Shaping a nanobody against a MIP18 family-like protein

The starting design was a nanobody of 124 residues, directed at a MIP18 family-like domain-containing protein from Rhodothermales.

Target sequence: MATLHAQIADLLRRVNDPELGINIVDLGLIYGLDYDDGDVTVTMSMTTPACPLSHHIKKSMREVLTPIGGIDRVHVDIVWNPAWSPAMMHPDVRPDRFRAPHA

Starting nanobody, numbered sequentially along the chain: QVQLVESGGGLVQAGDSLRLACAASGITGPLLLMGWFRQAPGKEREYIARITWFEDFKYYADSVKGRYTISRDNAKNTAYLQMNSLKPEDTANYYCAALVRQRVGGGTRTEDYWGQGTQVTVSS

Here is the predicted structure of the unmutated complex.
Amino acid sequence: MATLHAQIADLLRRVNDPELGINIVDLGLIYGLDYDDGDVTVTMSMTTPACPLSHHIKKSMREVLTPIGGIDRVHVDIVWNPAWSPAMMHPDVRPDRFRAPHA
Amino acid sequence: QVQLVESGGGLVQAGDSLRLACAASGITGPLLLMGWFRQAPGKEREYIARITWFEDFKYYADSVKGRYTISRDNAKNTAYLQMNSLKPEDTANYYCAALVRQRVGGGTRTEDYWGQGTQVTVSS
Repeated sequence: MATLHAQIADLLRRVNDPELGINIVDLGLIYGLDYDDGDVTVTMSMTTPACPLSHHIKKSMREVLTPIGGIDRVHVDIVWNPAWSPAMMHPDVRPDRFRAPHA
Repeated sequence: QVQLVESGGGLVQAGDSLRLACAASGITGPLLLMGWFRQAPGKEREYIARITWFEDFKYYADSVKGRYTISRDNAKNTAYLQMNSLKPEDTANYYCAALVRQRVGGGTRTEDYWGQGTQVTVSS
């Protein structure tokens, strides 16, 4: 039986970074998730410091979480430490340009 | 106050294994993730592994992938780094870090905390 956190993480895989077209979970952008009686707080970072992308991502997160999970409020806390890097991406989705060269 | 204490470092031979631990104390709100950095003399700090507390999402740098395994014990607020097949180039000071959502007044604040580091030396 999946935990509520696992169910929320699966739903968040439907939310893509609009520039990269990769979901925010596989990008490694989700740093934390906590839930308190219908209130979900998602602690995350961004691939760039641009505020307009955070608006699109927040909107998408609310669209996937609120109607399906019975969740009342979705709070998004954008943090910059630790700084996100391409190395945080799931290896199956990381483009070759972000991989370290192999000897 | 939140404090992180690393342990398990030492001097080993190439090919050996070590297990590092990072124990957090003074946590008053949700612990969100823990991670490990390393810094060799004269080099920049390298982010090598992390684990989230909510779902066991793990990350490894390419330099350690396949040799290192991160895990956690929620009851002890502790992350572990199992380091196998160690190489001399793994010699570094290993630091843990944690991201915590602290409860303050009428709200919360997300803060990062750092340990003092533990030395790992791998001889050839």

The nanobody's CDR1 lay across target strand residues Y31, G32 and D34. CDR2 reached the helices at A9, V25 and M88, CDR3 met strand residues D34, T41 and D77, and the framework touched M88 and R94. All structures and outcomes here were predicted by a model, and none was measured. Each mutant was compared with the template, meaning the best design up to that point.

The first replacement was T to S at position 52 in CDR2, where threonine only grazed target I30 and Y31. The mutant was predicted to bind more weakly than the template. It could not be placed reliably on the target, and so faint an original contact offered little explanation.

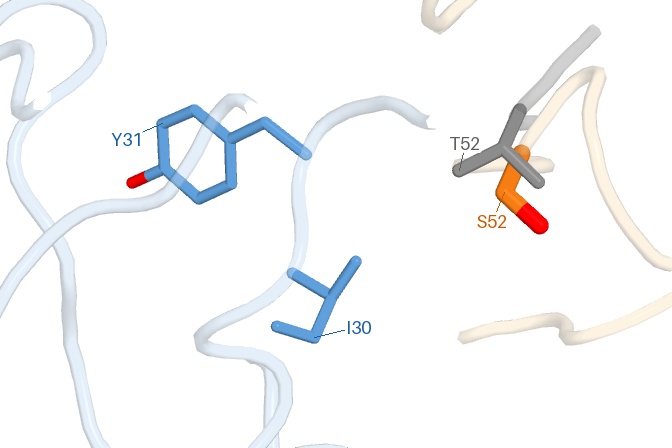
T to S at position 52 near target I30 and Y31, with the old side chain gray, the new one orange and target residues blue. Here and below, any dashes link polar atoms that lie close in one sampled model; the text counts only contacts that most of the models share.

The same threonine was next replaced with asparagine, T to N at position 52. The computed read was probably no real difference in affinity. Asparagine formed a hydrogen bond to the backbone of target I30, while binder E55 lost touch with target A6. The new bond may only have repaid the cost of taking a polar group out of water.

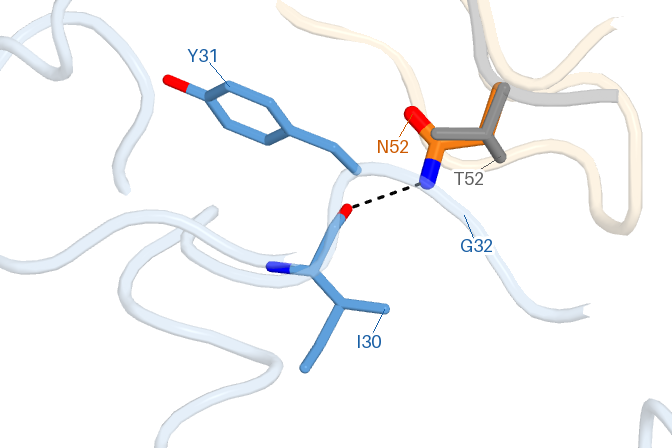
T to N at position 52, with target I30, Y31 and G32.

In CDR3, R to P at position 101 replaced an arginine that formed a salt bridge with target D34 and leaned on T41. The change seemed to hurt predicted binding badly. No dependable pose emerged. Proline cannot pair with a carboxylate and also restricts the backbone, so lost charge, altered loop shape or both could have been responsible.

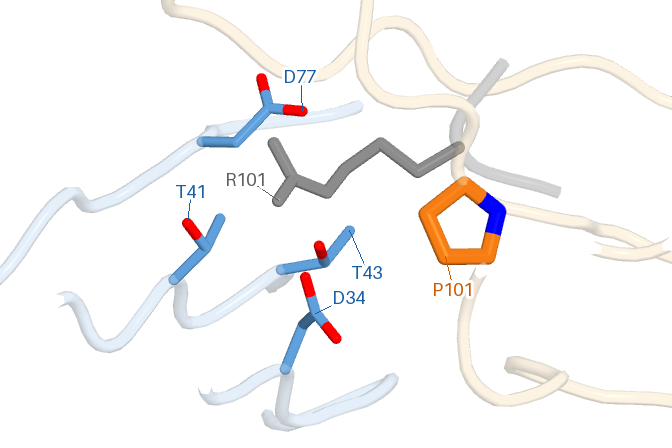
R to P at position 101, with target D34, T41, T43 and D77.

Further along CDR3 came T to K at position 110, where threonine hydrogen bonded to target D77 and rested against V79. Introducing lysine sharply decreased the predicted affinity. The model found no convincing placement. A positive charge might seem suited to D77, but lysine was probably too long for a spot that a short hydroxyl already reached.

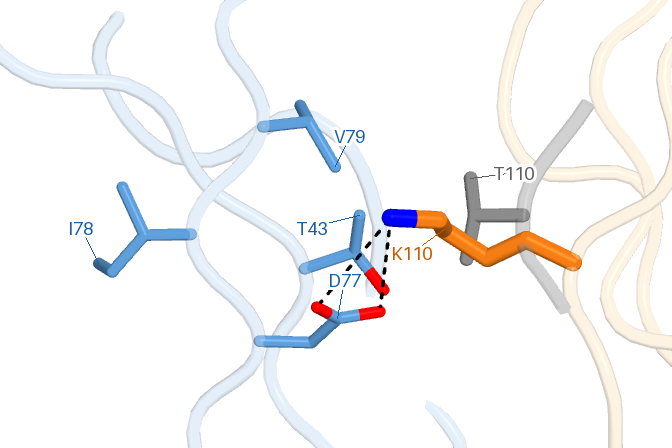
T to K at position 110, with target T43, D77, I78 and V79.

The next mutant combined P to S at position 30, F to L at position 57 and K to I at position 58. The proline had lain against target D34 and the phenylalanine against V25, while the lysine had no lasting contact. This mutant was predicted to bind tighter and became the template.

Binder S30 now hydrogen bonded to target D34, L57 kept the V25 contact, I58 made no regular contact, and T52 settled against target Y31. Giving D34 a polar partner plausibly helped, but no replacement could be credited alone.

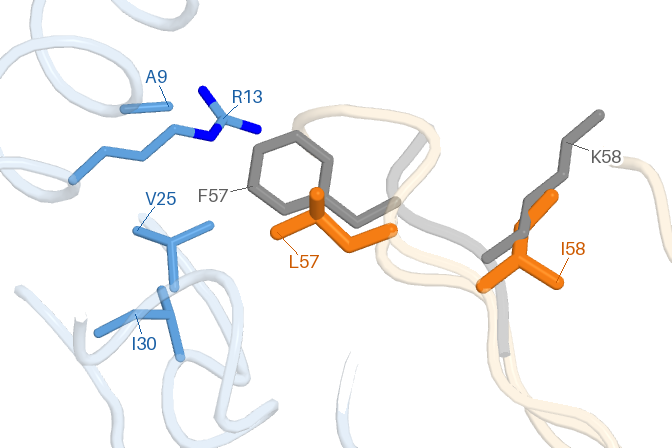
F to L at position 57 and K to I at position 58, with target A9, R13, V25 and I30.

Y to Q at position 59 replaced a CDR2 ring that rested on target A87 and M88. The model pointed to a probable loss in affinity. Glutamine still touched M88 and hydrogen bonded to its backbone, and binder L33 gained target P82, but the A87 contact disappeared, as did that of binder L57 with target V25. A broad ring probably covered this nonpolar patch better.

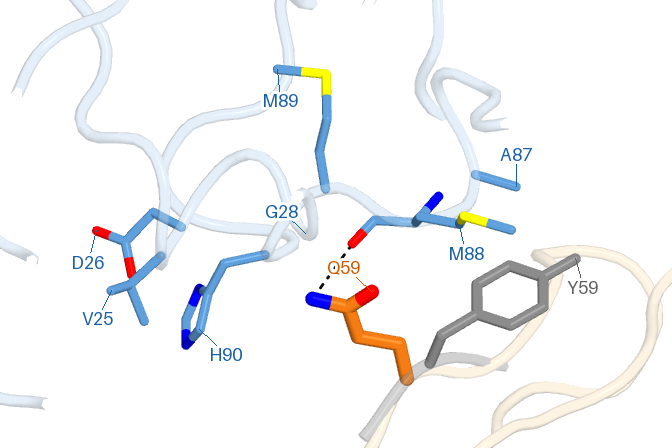
Y to Q at position 59, with target V25, D26, G28, A87, M88, M89 and H90.

D to Q at position 112 altered a CDR3 aspartate that just brushed target N81. The change seemed to help predicted binding and was carried forward. Glutamine lay against both N81 and P82, and binder L99 also reached P82. A longer, uncharged side chain could presumably meet this loop without the cost of burying a carboxylate.

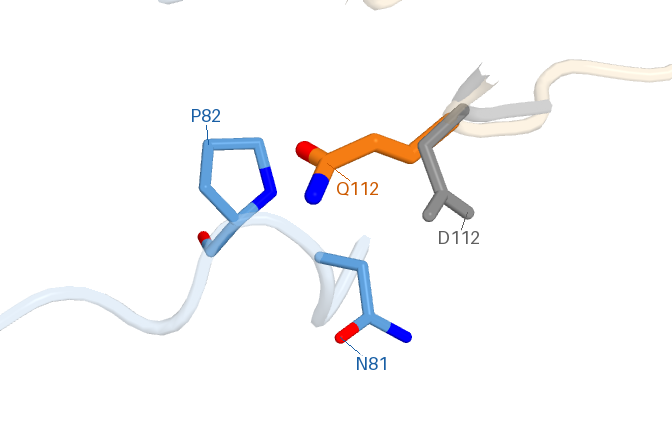
D to Q at position 112, with target N81 and P82.

Another mutant joined L to M at position 32, L to T at position 33 and R to V at position 50. Binder L32 had touched target G32 and T43, binder L33 had touched Y31 and P82, and R50 had skimmed G28, I30, Y31 and M88. Introducing the set decreased the predicted affinity.

Binder M32 and T33 kept their predecessors' partners, and V50 met target P82. Binder F54 shifted from target G32 toward A9, V25 and Y31, while binder Y47 lost M88 and L57 lost V25. That rearrangement may have been costly, though it could not be traced to one replacement.

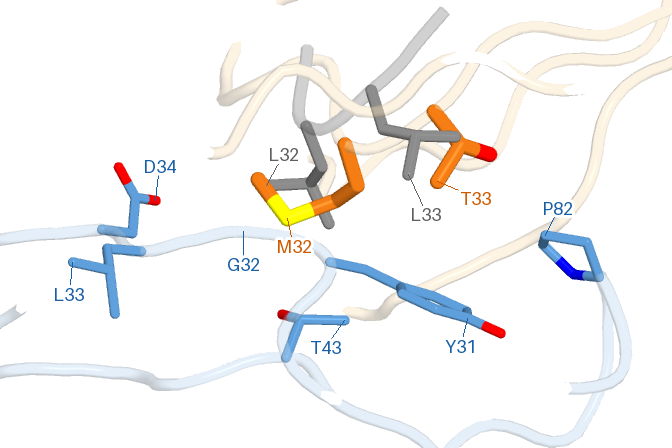
L to M at position 32 and L to T at position 33, with target Y31, G32, L33, D34, T43 and P82.

F to L at position 54 changed a CDR2 ring nestled among target H5, I30, G32 and L33. The mutant was predicted to bind far more weakly. Leucine retained only H5, and binder Q112 lost target N81. Being hydrophobic was evidently insufficient, and the site probably needed the ring's breadth to span helix and strand.

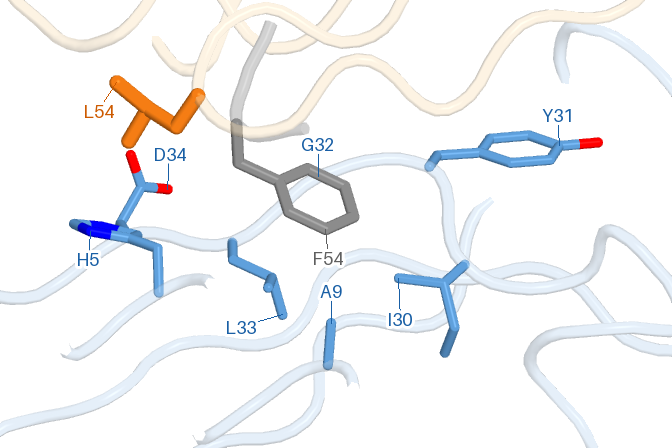
F to L at position 54, with target H5, A9, I30, Y31, G32, L33 and D34.

Q to W at position 112 replaced the glutamine lying against target N81 and P82. The computed read was a large loss in affinity. No trustworthy pose was found. Aromatic rings often stack well on proline, but tryptophan may have been too bulky and rigid here.

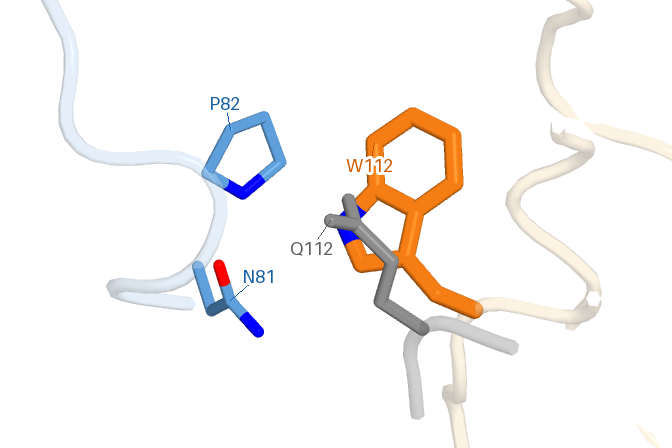
Q to W at position 112, with target N81 and P82.

Next came S to N at position 30, L to F at position 33 and L to Q at position 99. The serine had hydrogen bonded to target D34, and both leucines had touched Y31 and P82. Together the changes seemed to hurt predicted binding severely. The complex could not be modelled with confidence. Crowding at position 33 or polarity at 99 might have disturbed the nonpolar contacts, but neither could be separated from the change at 30.

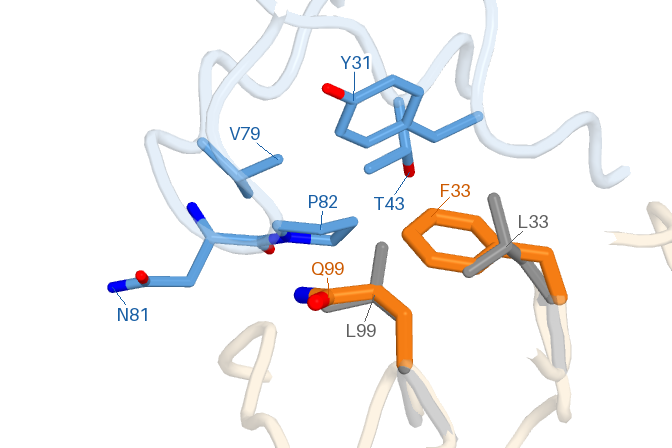
L to Q at position 99 and L to F at position 33, laid onto the earlier design's pose, with target Y31, T43, V79, N81 and P82.

E to S at position 55 replaced a glutamate that by then formed a salt bridge with target R13. Introducing serine left the predicted affinity about unchanged, and the template stayed. Serine found no steady partner, binder R50 gained target Y31, and binder L99 lost P82. The bridge was perhaps worth little because water competes well for exposed charges.

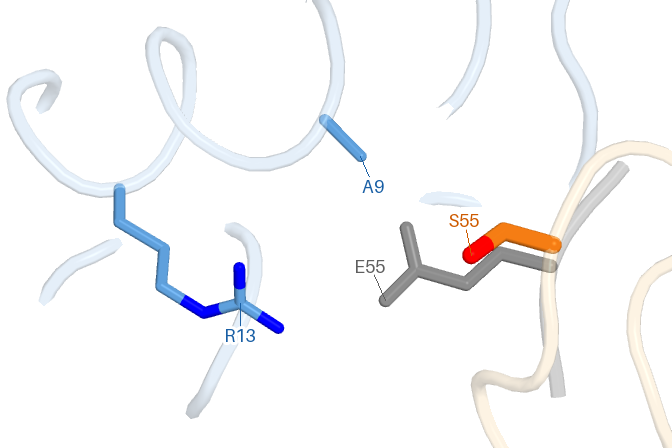
E to S at position 55, with target A9 and R13.

L to K at position 33 changed the CDR1 leucine resting on target Y31 and P82. This mutant was predicted to bind much more weakly. It had no reliable pose, probably because a charge was forced against a largely nonpolar surface.

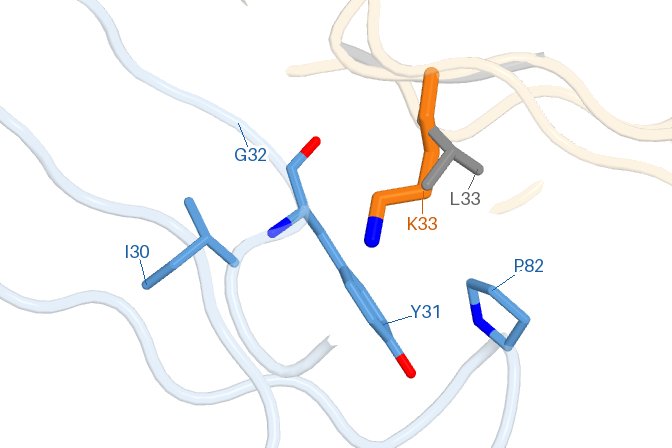
L to K at position 33, laid onto the earlier design's pose, with target I30, Y31, G32 and P82.

A further mutant carried L to I at position 32, T to I at position 52 and L to T at position 99. The old residues had touched target G32 and T43, Y31, and Y31 and P82, respectively. The model indicated a steep loss in affinity. It gave no credible placement. The new side chains all branch near the backbone and may have fitted poorly around Y31 and G32, but their individual effects remained unknown.

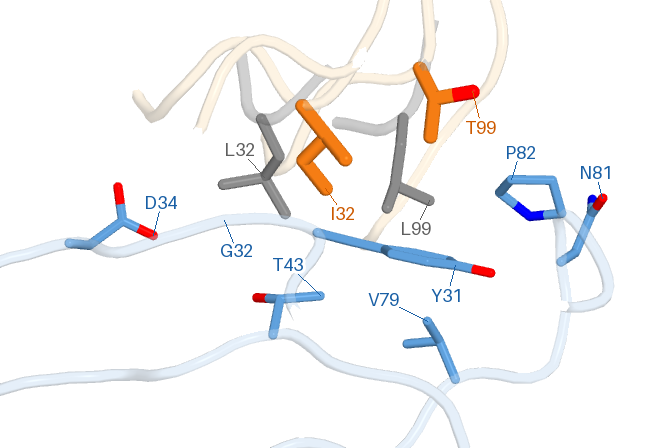
L to I at position 32 and L to T at position 99, with target Y31, G32, D34, T43, V79, N81 and P82.

L to H at position 32 was then made alone, replacing the leucine against target G32 and T43. The change seemed to help predicted binding, and this mutant became the template. Histidine kept those contacts and added hydrogen bonds to target D34 and T43, although binder L99 lost P82. Its flat ring likely covered the glycine while satisfying polar neighbours that leucine could not.

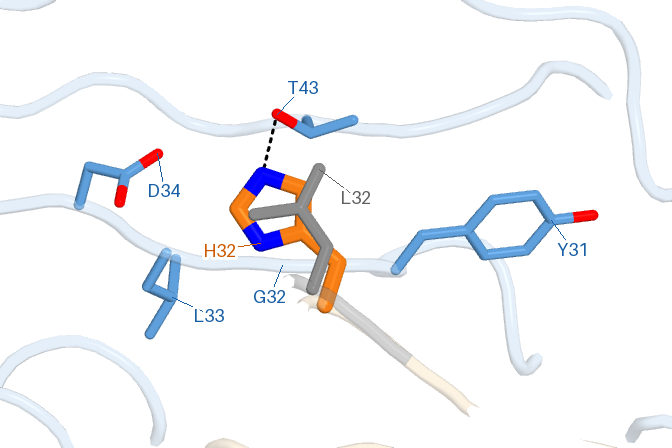
L to H at position 32, with target Y31, G32, L33, D34 and T43.

T to Q at position 110 again replaced the threonine that bonded to target D77 and touched V79. Introducing glutamine greatly decreased the predicted affinity. It kept V79 but bonded to T43 instead of D77. Binder R101 left target T41 and gained a hydrogen bond to T43 and a salt bridge with D77, while binder Y47 lost P82. As with lysine, extra length probably disrupted a close fit.

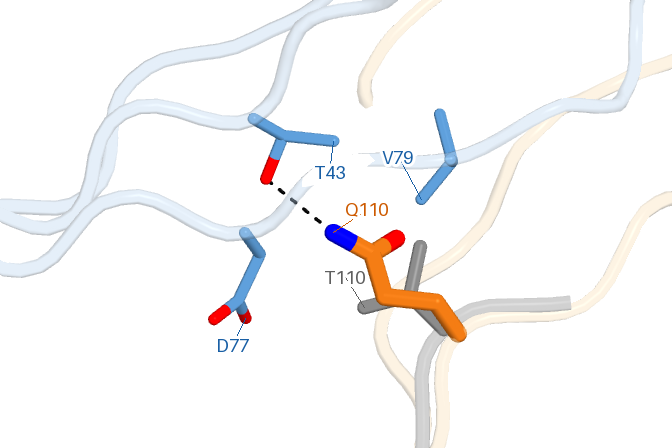
T to Q at position 110, with target T43, D77 and V79.

The best design overall carried P to S at position 30, L to H at 32, F to L at 57, K to I at 58 and D to Q at 112. It was predicted to bind far better than the start, with a moderately confident interface.

Final nanobody: QVQLVESGGGLVQAGDSLRLACAASGITGSLHLMGWFRQAPGKEREYIARITWFEDLIYYADSVKGRYTISRDNAKNTAYLQMNSLKPEDTANYYCAALVRQRVGGGTRTEQYWGQGTQVTVSS

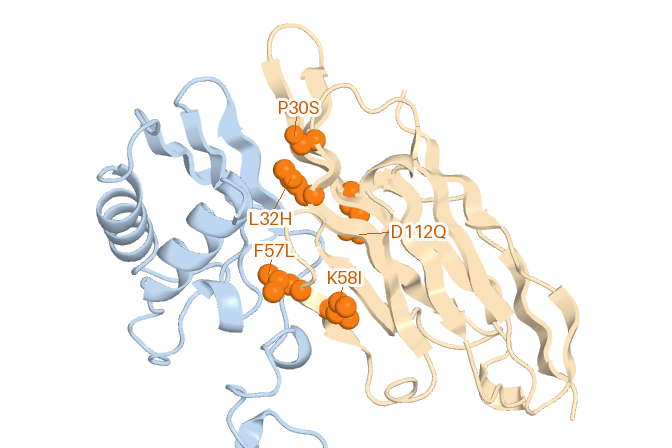
The whole final complex, with the target pale blue, the binder pale orange and side chains that differ from the start as orange spheres.

For this target, the predictions favored polar partners around D34, supplied by binder S30, H32 and R101, and a short threonine at 110 against target D77 and V79. They favored aromatic rings at 54, between target H5 and the strand at G32, and at 59, over A87 and M88. Binder leucines at 33 and 99 covered target Y31, and a neutral, medium-sized glutamine at 112 suited N81 and P82.

The model tolerated asparagine at 52 and loss of the salt bridge at 55. It disfavored serine at 52, giving up either ring, charge at 33, proline at 101, long side chains at 110 and great bulk at 112. New hydrogen bonds accompanied predicted gains when the surrounding fit survived, and did not make up for losing it.